The target was a DUF7674 domain-containing protein from Pseudomonadota.

Target sequence: METSCREFIDVLIQHSSRMRAVYHETVDYWSPDAPPATTLFAELGDKIAEDSGAEKNGINSEVFRLIEAAMTSGNDKLVTAVATGLIEAIAARISEDEQMRQRILPRLGEQSRKHLDAWLAG

Starting binder sequence: NEEIKKALLEILKKFIEEKPQFKERYEVKFKEYENKEDAIKEQIAFLLIVLTRHKGMEKLLEELIEVIKKWIS

The two are predicted to dock like this:
Amino acid sequence: METSCREFIDVLIQHSSRMRAVYHETVDYWSPDAPPATTLFAELGDKIAEDSGAEKNGINSEVFRLIEAAMTSGNDKLVTAVATGLIEAIAARISEDEQMRQRILPRLGEQSRKHLDAWLAG
Amino acid sequence: NEEIKKALLEILKKFIEEKPQFKERYEVKFKEYENKEDAIKEQIAFLLIVLTRHKGMEKLLEELIEVIKKWIS
């Protein structure tokens, strides 16, 4: 996995026990092989949507701040991994659940929201 | 393995013809894996995720499944 992507995930799981649990579950499932990078980012995005859509304060707001920091980082490989793996997982989930959409949209930063809106329009 | 990589790229191109707004981001992602040890695994995982998330991609998903069958046979 690309170094900046690995560093992003390391920081993310330090700030969220729920993200850490999903990380370890995904790694364990694929063991002894590494999980595909897009698969790991997708599992993280799916969990964010599931937990944040089910509860008003599900996932820690620091997780959303870290996602937006990645999207504004200027690191093309990191931005692409977060956008295509993680944000599109959120977009797909909220495309079928209006209540989840209403709970999640206000928590997304500007660049995250921009990519999500573009995916929903296509 | 080159035959498999060609087939995966062709599936991506067909997706982009239908949804051209994803061209830039998805082509960058595909190219990122091109020279990596496990490029085929990464490209298959990417396409599986993309084709299952987007509605109306059943024919392309069937094409991907046939490529996967060839790869693991």
């Amino acid at each position: 996995m690309e170094t900046s992507c690995r560093e992003f995930i390391d920081v993310l799981i330090q700030h969220s026990s729920r993200m850490r649990a999903v990380y370890h579950e995904t790694v364990d499932y694929w063991s002894p092989d590494a999980p595909p990078a897009t698969t790991l980012f997708a599992e993280l995005g799916d969990k964010i949507a599931e937990d944040s859509g089910a509860e008003k304060n599900g996932i820690n707001s620091e997780v959303f701040r870290l996602i937006e920091a990645a999207m504004t980082s200027g690191n093309d490989k990191l931005v692409t991994a977060v956008a295509t793996g993680l944000i599109e997982a959120i977009a797909a989930r909220i495309s079928e659940d209006e209540q989840m959409r209403q709970r999640i949209l206000p928590r997304l930063g500007e660049q995250s929201r921009k990519h999500l809106d573009a995916w929903l329009a296509g | 393995n080159e035959e498999i990589k060609k087939a995966l790229l062709e599936i991506l191109k067909k997706f982009i013809e239908e949804k051209p707004q994803f061209k830039e981001r998805y082509e960058v992602k595909f190219k990122e894996y091109e020279n990596k040890e496990d490029a085929i695994k990464e490209q298959i995982a990417f396409l599986l995720i993309v084709l299952t998330r987007h509605k109306g991609m059943e024919k392309l998903l069937e094409e991907l499944i046939e490529v996967i069958k060839k790869w693991i046979s």

The structures and binding effects described here, however plausible, were computed and not measured.

The first mutant carried E32->S and K41->H, and its predicted binding was greatly reduced relative to the starting binder, which remained the template for further mutation. Binder E32 had rested against target K77, while K41, in helix 3, had lain against target P36 and hydrogen-bonded to the backbone of A34. The shorter replacements may have been unable to reach these partners, but the mutant could not be placed reliably on the target, and neither mutation could be singled out.

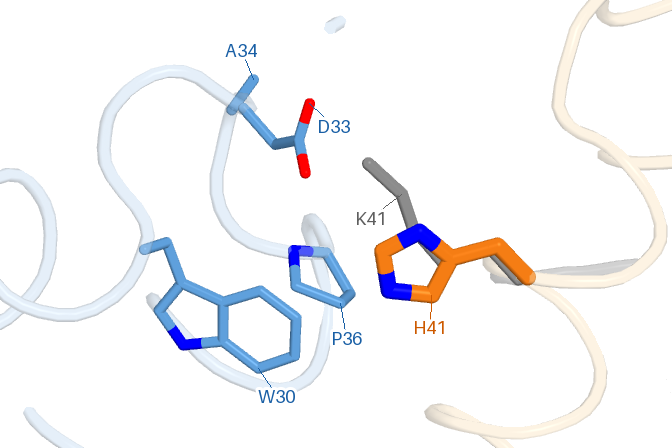
K41->H overlaid on the template's pose near target W30, D33, A34 and P36, with the old side chain in gray, the new one in orange and target residues in blue. Throughout, dashed lines are the polar contacts of just the one model drawn; only those that persist from model to model count as bonds in the text.

Together, F22->W, Y26->F and E42->A were predicted to be strongly deleterious. In helix 2 of the template, F22 lay against target W119, and Y26 covered target T84 and E88, hydrogen-bonding to the latter. Binder E42, in helix 3, contacted target P36 and hydrogen-bonded to the backbone of A37. The mutations enlarged one ring and removed hydrogen-bonding groups at the other positions. Any of these changes could have mattered, and no dependable pose emerged to distinguish them.

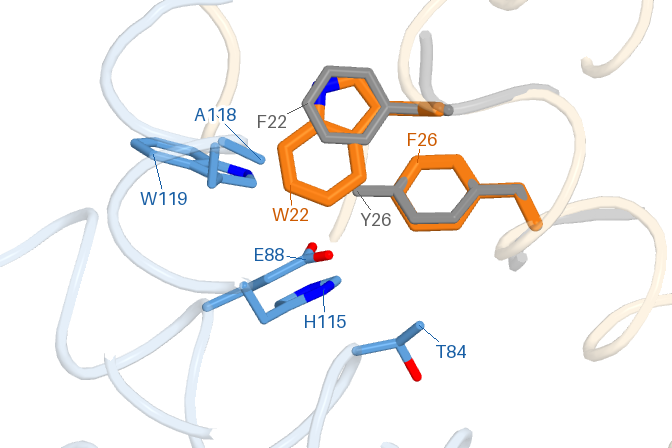
Y26->F and F22->W overlaid on the template's pose, with target T84, E88, H115, A118 and W119.

A mutant combining Y26->H with E42->L was also far less likely to bind, by the model. Its position on the target was uncertain. Histidine can form hydrogen bonds but has less reach than tyrosine toward target E88, and a leucine side chain cannot hydrogen-bond to the backbone of target A37.

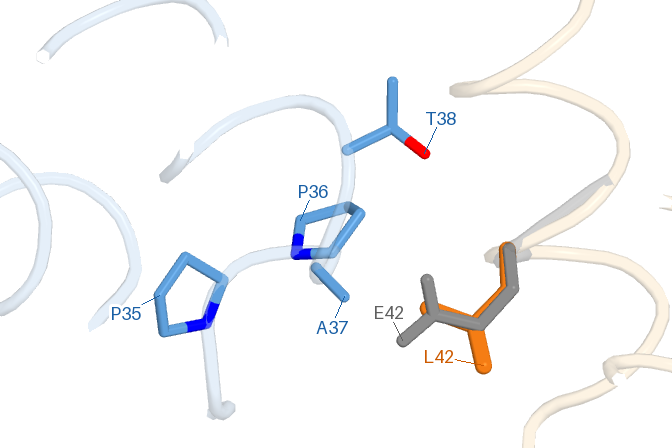
E42->L overlaid on the template's pose beside target P35, P36, A37 and T38.

The single mutation R53->Y sharply reduced predicted binding. From helix 3, the binder's arginine had hydrogen-bonded to the backbone of target T84 and G85, formed a salt bridge with E88, and stretched along E88, A89 and A92. With tyrosine there, no convincing complex was obtained. The site appeared to need a long, flexible, positively charged hydrogen-bond donor, a role that a rigid, neutral ring could not fill.

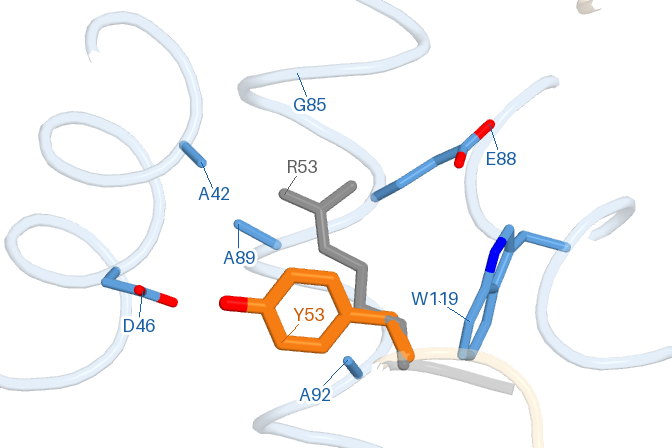
R53->Y overlaid on the template's pose among target A42, D46, G85, E88, A89, A92 and W119.

K29->A, in helix 2, was predicted to be beneficial. The lysine had leaned on target T80. Alanine only grazed that residue, but the neighboring binder V28 now made contact with it. Removing a long, flexible side chain may have let the helix settle more comfortably against the target, and alanine also favors helical structure. This mutant became the template.

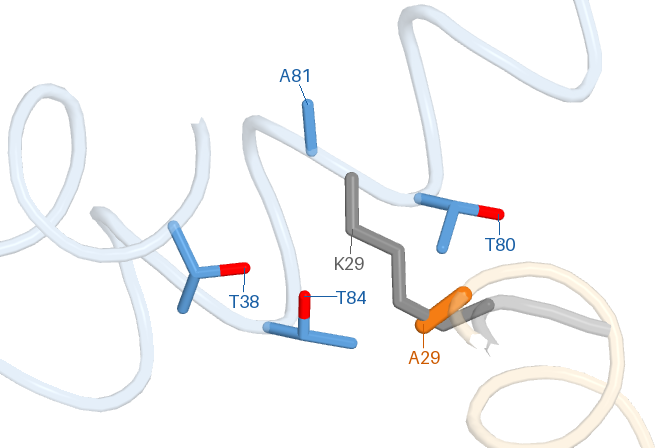
K29->A with target T38, T80, A81 and T84.

When E32->H was paired with A45->R, predicted binding fell steeply and the pose became unreliable. Histidine removed the negative charge beside target K77. Binder A45, in helix 3, had sat directly against target P36, where an arginine might not have had room. Crowding was a reasonable explanation, although it was not tested separately.

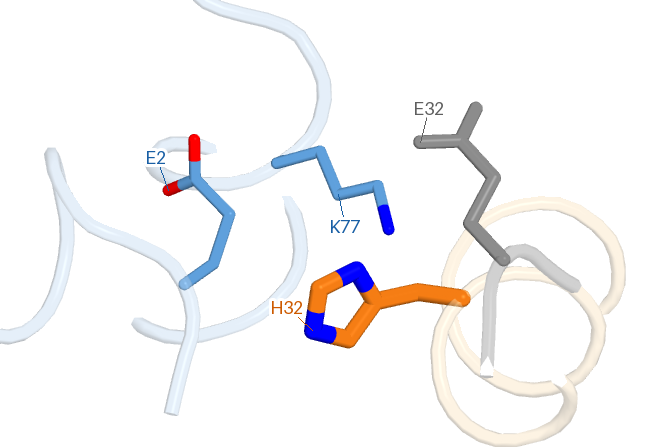
E32->H overlaid on the template's pose near target E2 and K77.

The combination of K6->N and R25->I left predicted binding essentially unchanged. Binder position 6, in helix 1, had no lasting contact with the target in either form. In helix 2, R25 had formed a salt bridge with target D76 and both touched and hydrogen-bonded to T80. Isoleucine gave up the polar interactions and nestled against target T80, T84 and H115, so nonpolar contact may have made up for their loss. The template was retained.

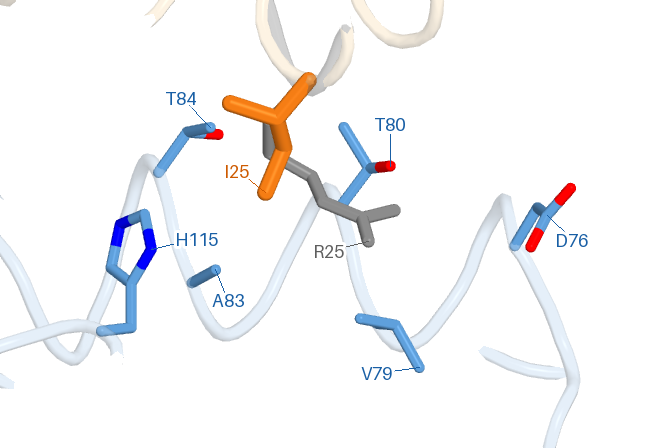
R25->I, from the mutant also carrying K6->N, with target D76, V79, T80, A83, T84 and H115.

With R25->I and T52->S, the binder was more likely to bind, by the model. I25 again exchanged the salt bridge to target D76 for packing against T80, T84 and H115. Binder position 52, in helix 3, made no persistent contact before or after, but binder I49 gained contact with target A42, and binder K55 formed a salt bridge with target E96. The contrast with the preceding mutant suggested that the accompanying mutation mattered: S52 may have helped indirectly, or N6 may have masked a benefit of I25. Both R25->I and T52->S entered the template.

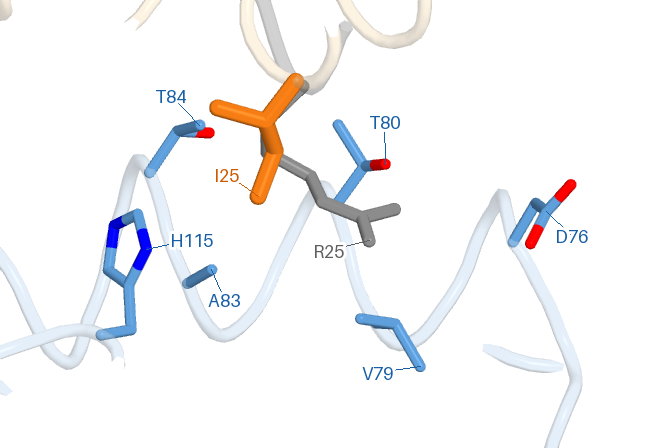
R25->I, from the mutant also carrying T52->S, with target D76, V79, T80, A83, T84 and H115.

E42->V and I49->Y, both in helix 3, made the binder much less likely to bind, by the model. Valine could not reproduce the side-chain hydrogen bonding of glutamate near the backbone of target A37. Binder I49 had fitted against target T38, T39 and A42, a patch of small residues that may not have accommodated tyrosine. The modelled complex was too uncertain to confirm either explanation.

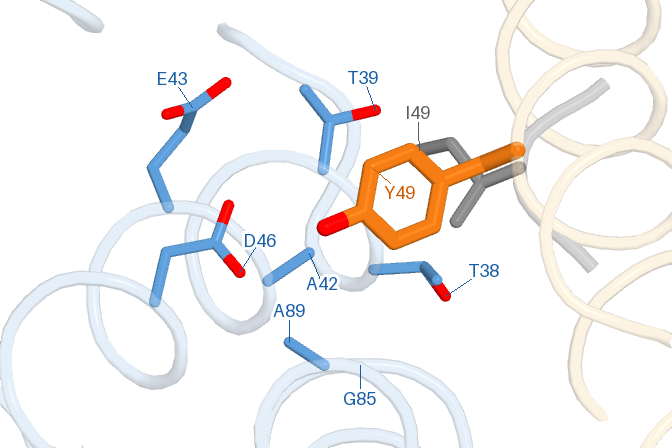
I49->Y with target T38, T39, A42, E43, D46, G85 and A89.

Introducing E42->F with V50->K was predicted to be severely deleterious, and again no trustworthy pose resulted. Phenylalanine put a bulky, nonpolar ring where glutamate had met target P36 and A37. Binder V50, in helix 3, had only brushed target T84 and E88. Although lysine might in principle have paired with E88, it could also have brought a poorly accommodated charge into the interface.

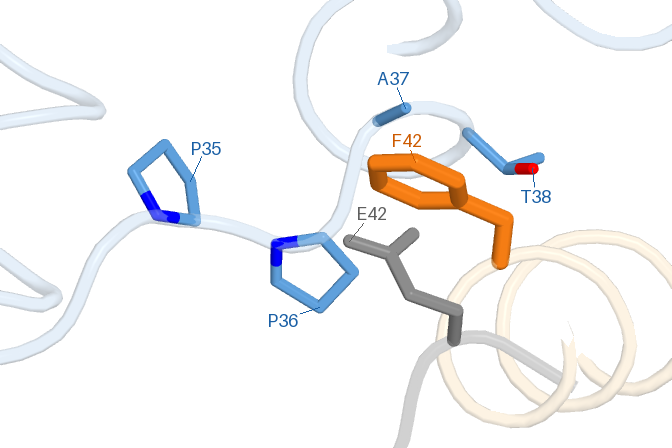
E42->F overlaid on the template's pose beside target P35, P36, A37 and T38.

The mutations N1->S, E32->D and I65->K improved predicted binding. Neither the binder's N-terminus nor position 65, in helix 4, engaged the target. In the loop after helix 2, E32 had lain against target K77 and formed a salt bridge with it, whereas the shorter aspartate scarcely reached it. Binder Y33 also lost its contact with target A37 and its hydrogen bond to T38. In exchange, binder F22 gained contact with target H115 and A118, and I25 formed a backbone hydrogen bond with target T80. A looser loop may have allowed helix 2 to seat better, though no single mutation could be credited. All three were carried forward.

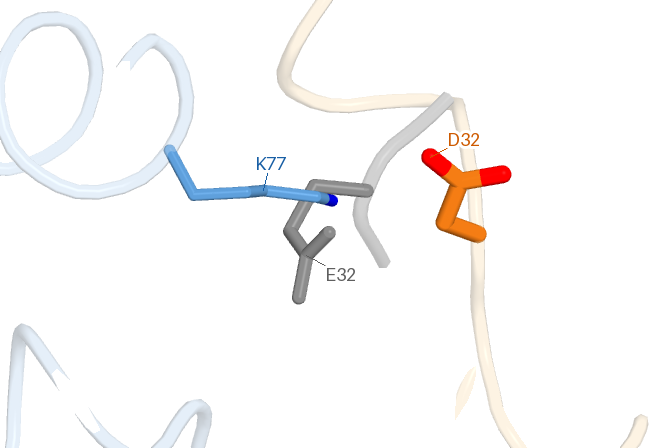
E32->D beside target K77, with the earlier binder overlaid on the new pose.

Predicted binding was reduced by I25->H together with A29->V. Binder H25 kept the backbone hydrogen bond to target T80 and the contact with H115, but no longer packed against T80. V29, like alanine, made only a glancing contact there. Binder F46 gained contact with target T38, while F22 lost target A118. A polar ring and a branched residue less suited to helices may together have disturbed the fit of helix 2.

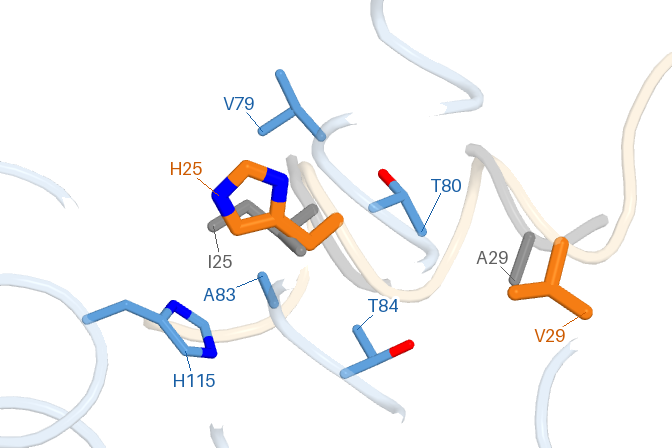
I25->H and A29->V with target V79, T80, A83, T84 and H115.

A mutant containing E10->N, D32->E and L64->A was less likely to bind, by the model. Binder positions 10 and 64, in helices 1 and 4, stayed out of the interface. Restoring glutamate brought back the salt bridge with target K77, along with the contacts of binder Y33 with target A37 and T38. However, binder F22 withdrew from target H115 and A118, and I25 lost its backbone hydrogen bond to target T80. The earlier exchange had effectively been reversed.

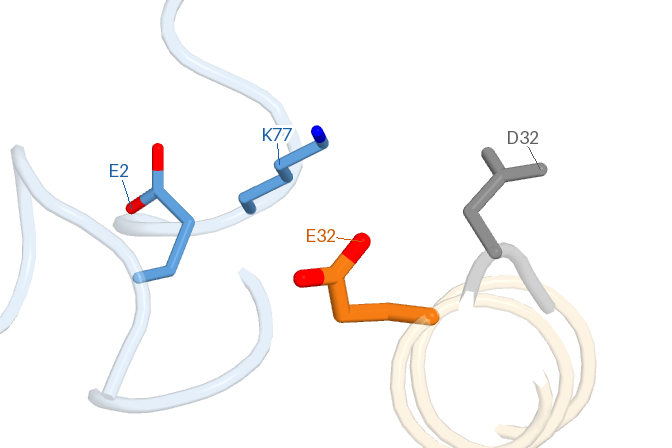
D32->E, from the mutant also carrying E10->N and L64->A, near target E2 and K77, with the template overlaid on the new pose.

Pairing K6->N with D32->E was likewise predicted to be deleterious. N6 remained clear of the target, while the contacts of binder E32 and Y33 returned and R53 regained a salt bridge with target E88. Binder F22 lost target A118, and I25 and V28 lost their backbone hydrogen bonds to target T80 and K77, respectively. The added salt bridges apparently did not compensate for a poorer fit along helix 2.

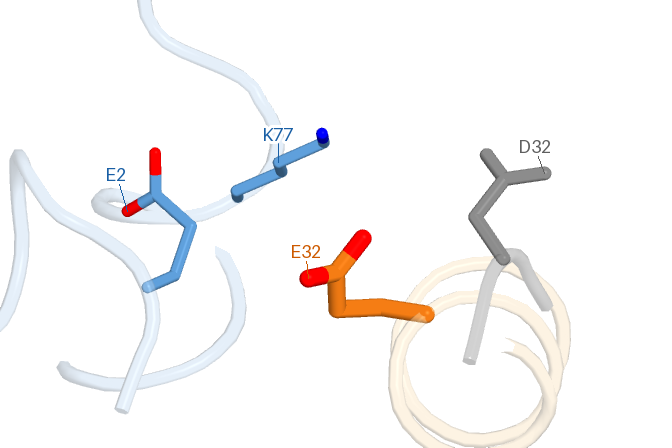
D32->E, from the mutant also carrying K6->N, near target E2 and K77, with the template overlaid on the new pose.

Y33->F, in the same loop, was predicted to be roughly neutral and was not adopted. The tyrosine had only skimmed target K77, and phenylalanine made no sustained contact, so the hydroxyl seemed dispensable in this template. Elsewhere, gains and losses appeared to balance. Binder I25, K41 and F46 picked up interactions with target A83, D33 and T38, respectively, while binder Y26 lost its packing against target E88, V28 its hydrogen bond to K77, and K31 its salt bridge with D76.

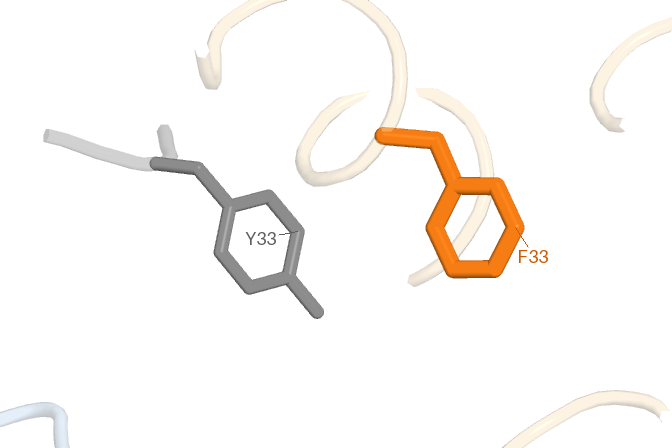
Y33->F with the template overlaid on the new pose and no target residue near enough to be drawn.

Combining D32->E, A39->V and L64->A reduced predicted binding. Binder positions 39, in helix 3, and 64 did not contact the target. E32 again paired with target K77, while binder F22 lost target H115 and A118 and I25 lost its hydrogen bond to target T80. The recurrence of this pattern with different accompanying mutations implicated the longer side chain at position 32, although D32->E was never made alone.

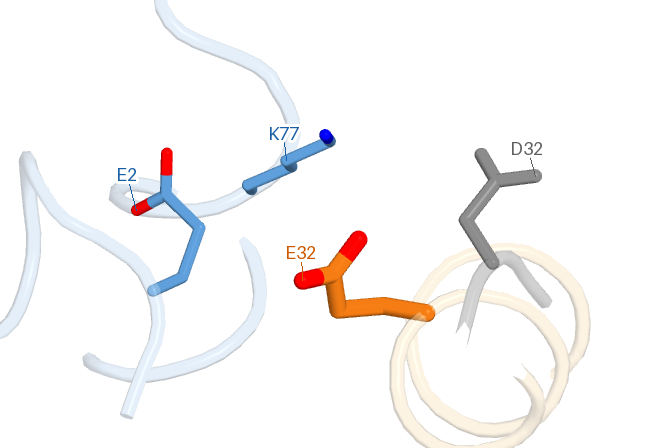
D32->E, from the mutant also carrying A39->V and L64->A, near target E2 and K77, with the template overlaid on the new pose.

V28->E, K31->E and E42->T were collectively predicted to be highly deleterious. Binder V28 had lain against target D76, K77 and T80, with a backbone hydrogen bond to K77, but glutamate kept only the T80 contact. Reversing the charge of binder K31 abolished its salt bridge with target D76 and its backbone hydrogen bond to K77, and both new carboxylates were probably repelled by D76. Binder T42 hardly reached target P36 and lost the hydrogen bond to A37. Binder F22 and I25 also lost their recently gained interactions, and the new contacts, including a salt bridge from binder D32 to target K77, did not offset the damage.

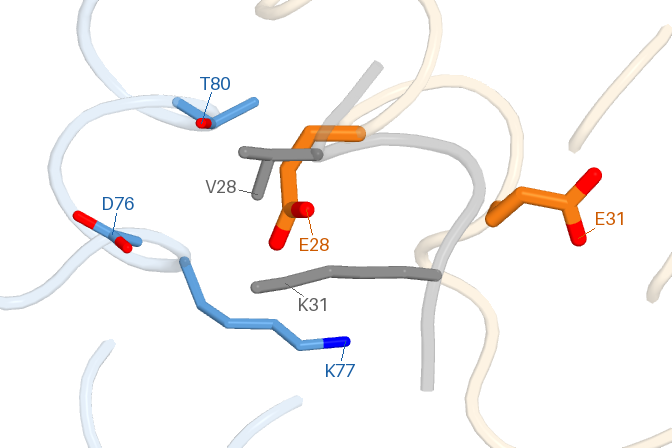
V28->E and K31->E with target D76, K77 and T80.

Q43->M, in helix 3, made the binder less likely to bind, by the model. Neither side chain contacted the target, so there was no direct explanation at the mutated site. Binder D32 nevertheless formed a salt bridge with target K77 and I25 touched target T84, while F22 lost target H115 and A118 and I25 lost its hydrogen bond to T80. A change within the binder may have shifted how helix 2 was presented.

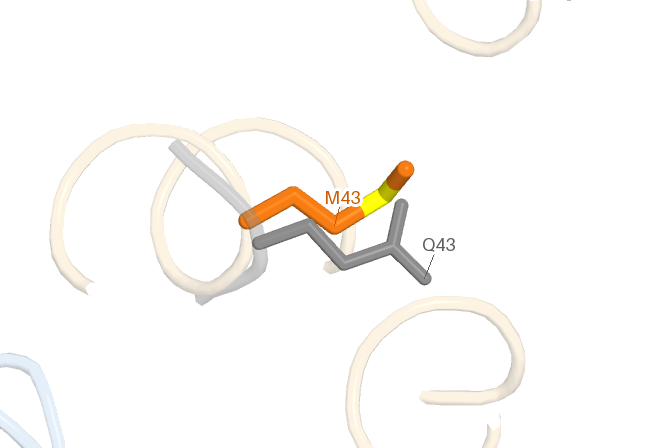
Q43->M, with no target residue near enough to be drawn.

The best design was therefore the template carrying N1->S, R25->I, K29->A, E32->D, T52->S and I65->K. Its predicted binding was greatly improved over that of the starting binder, and its interface was modelled with confidence.

Final binder sequence: SEEIKKALLEILKKFIEEKPQFKEIYEVAFKDYENKEDAIKEQIAFLLIVLSRHKGMEKLLEELKEVIKKWIS

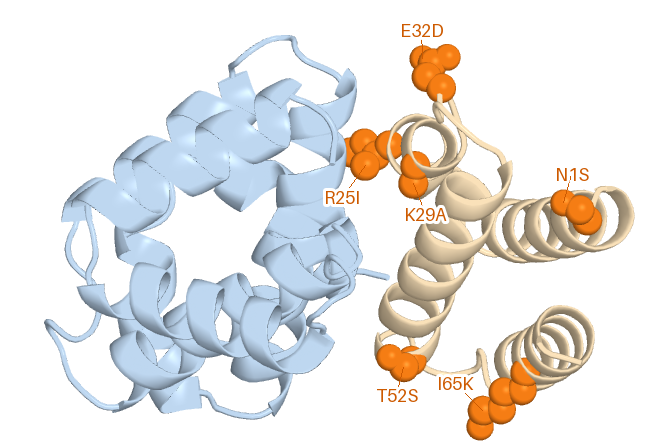
The final complex, with the target in pale blue, the binder in pale orange and side chains that differ from the start as orange spheres.

The predictions favored a binder that laid helix 2 closely against this target. Aromatic F22 covered target H115, A118 and W119, nonpolar I25 and V28 met the surface around target T80, and Y26 hydrogen-bonded to target E88. Binder position 29 did best as a small alanine, and positively charged K31 complemented target D76. Along helix 3, R53 supplied hydrogen bonds to the backbone of target T84 and G85, K41 and E42 bonded to the target's A34 to A37 loop, and small A45 and hydrophobic F46 and I49 provided packing. Binder K19 and H54 added hydrogen bonds to target G122 and W119.

The predictions argued most directly against tyrosine at binder position 53 and methionine at 43. With less certainty, because the mutations came in groups, they disfavored replacing E42 or Y26, enlarging residues 45 and 49, and placing acidic side chains near target D76. At binder position 32 they favored the short aspartate, since a firmer hold on target K77 repeatedly accompanied the loss of contacts from F22 and I25.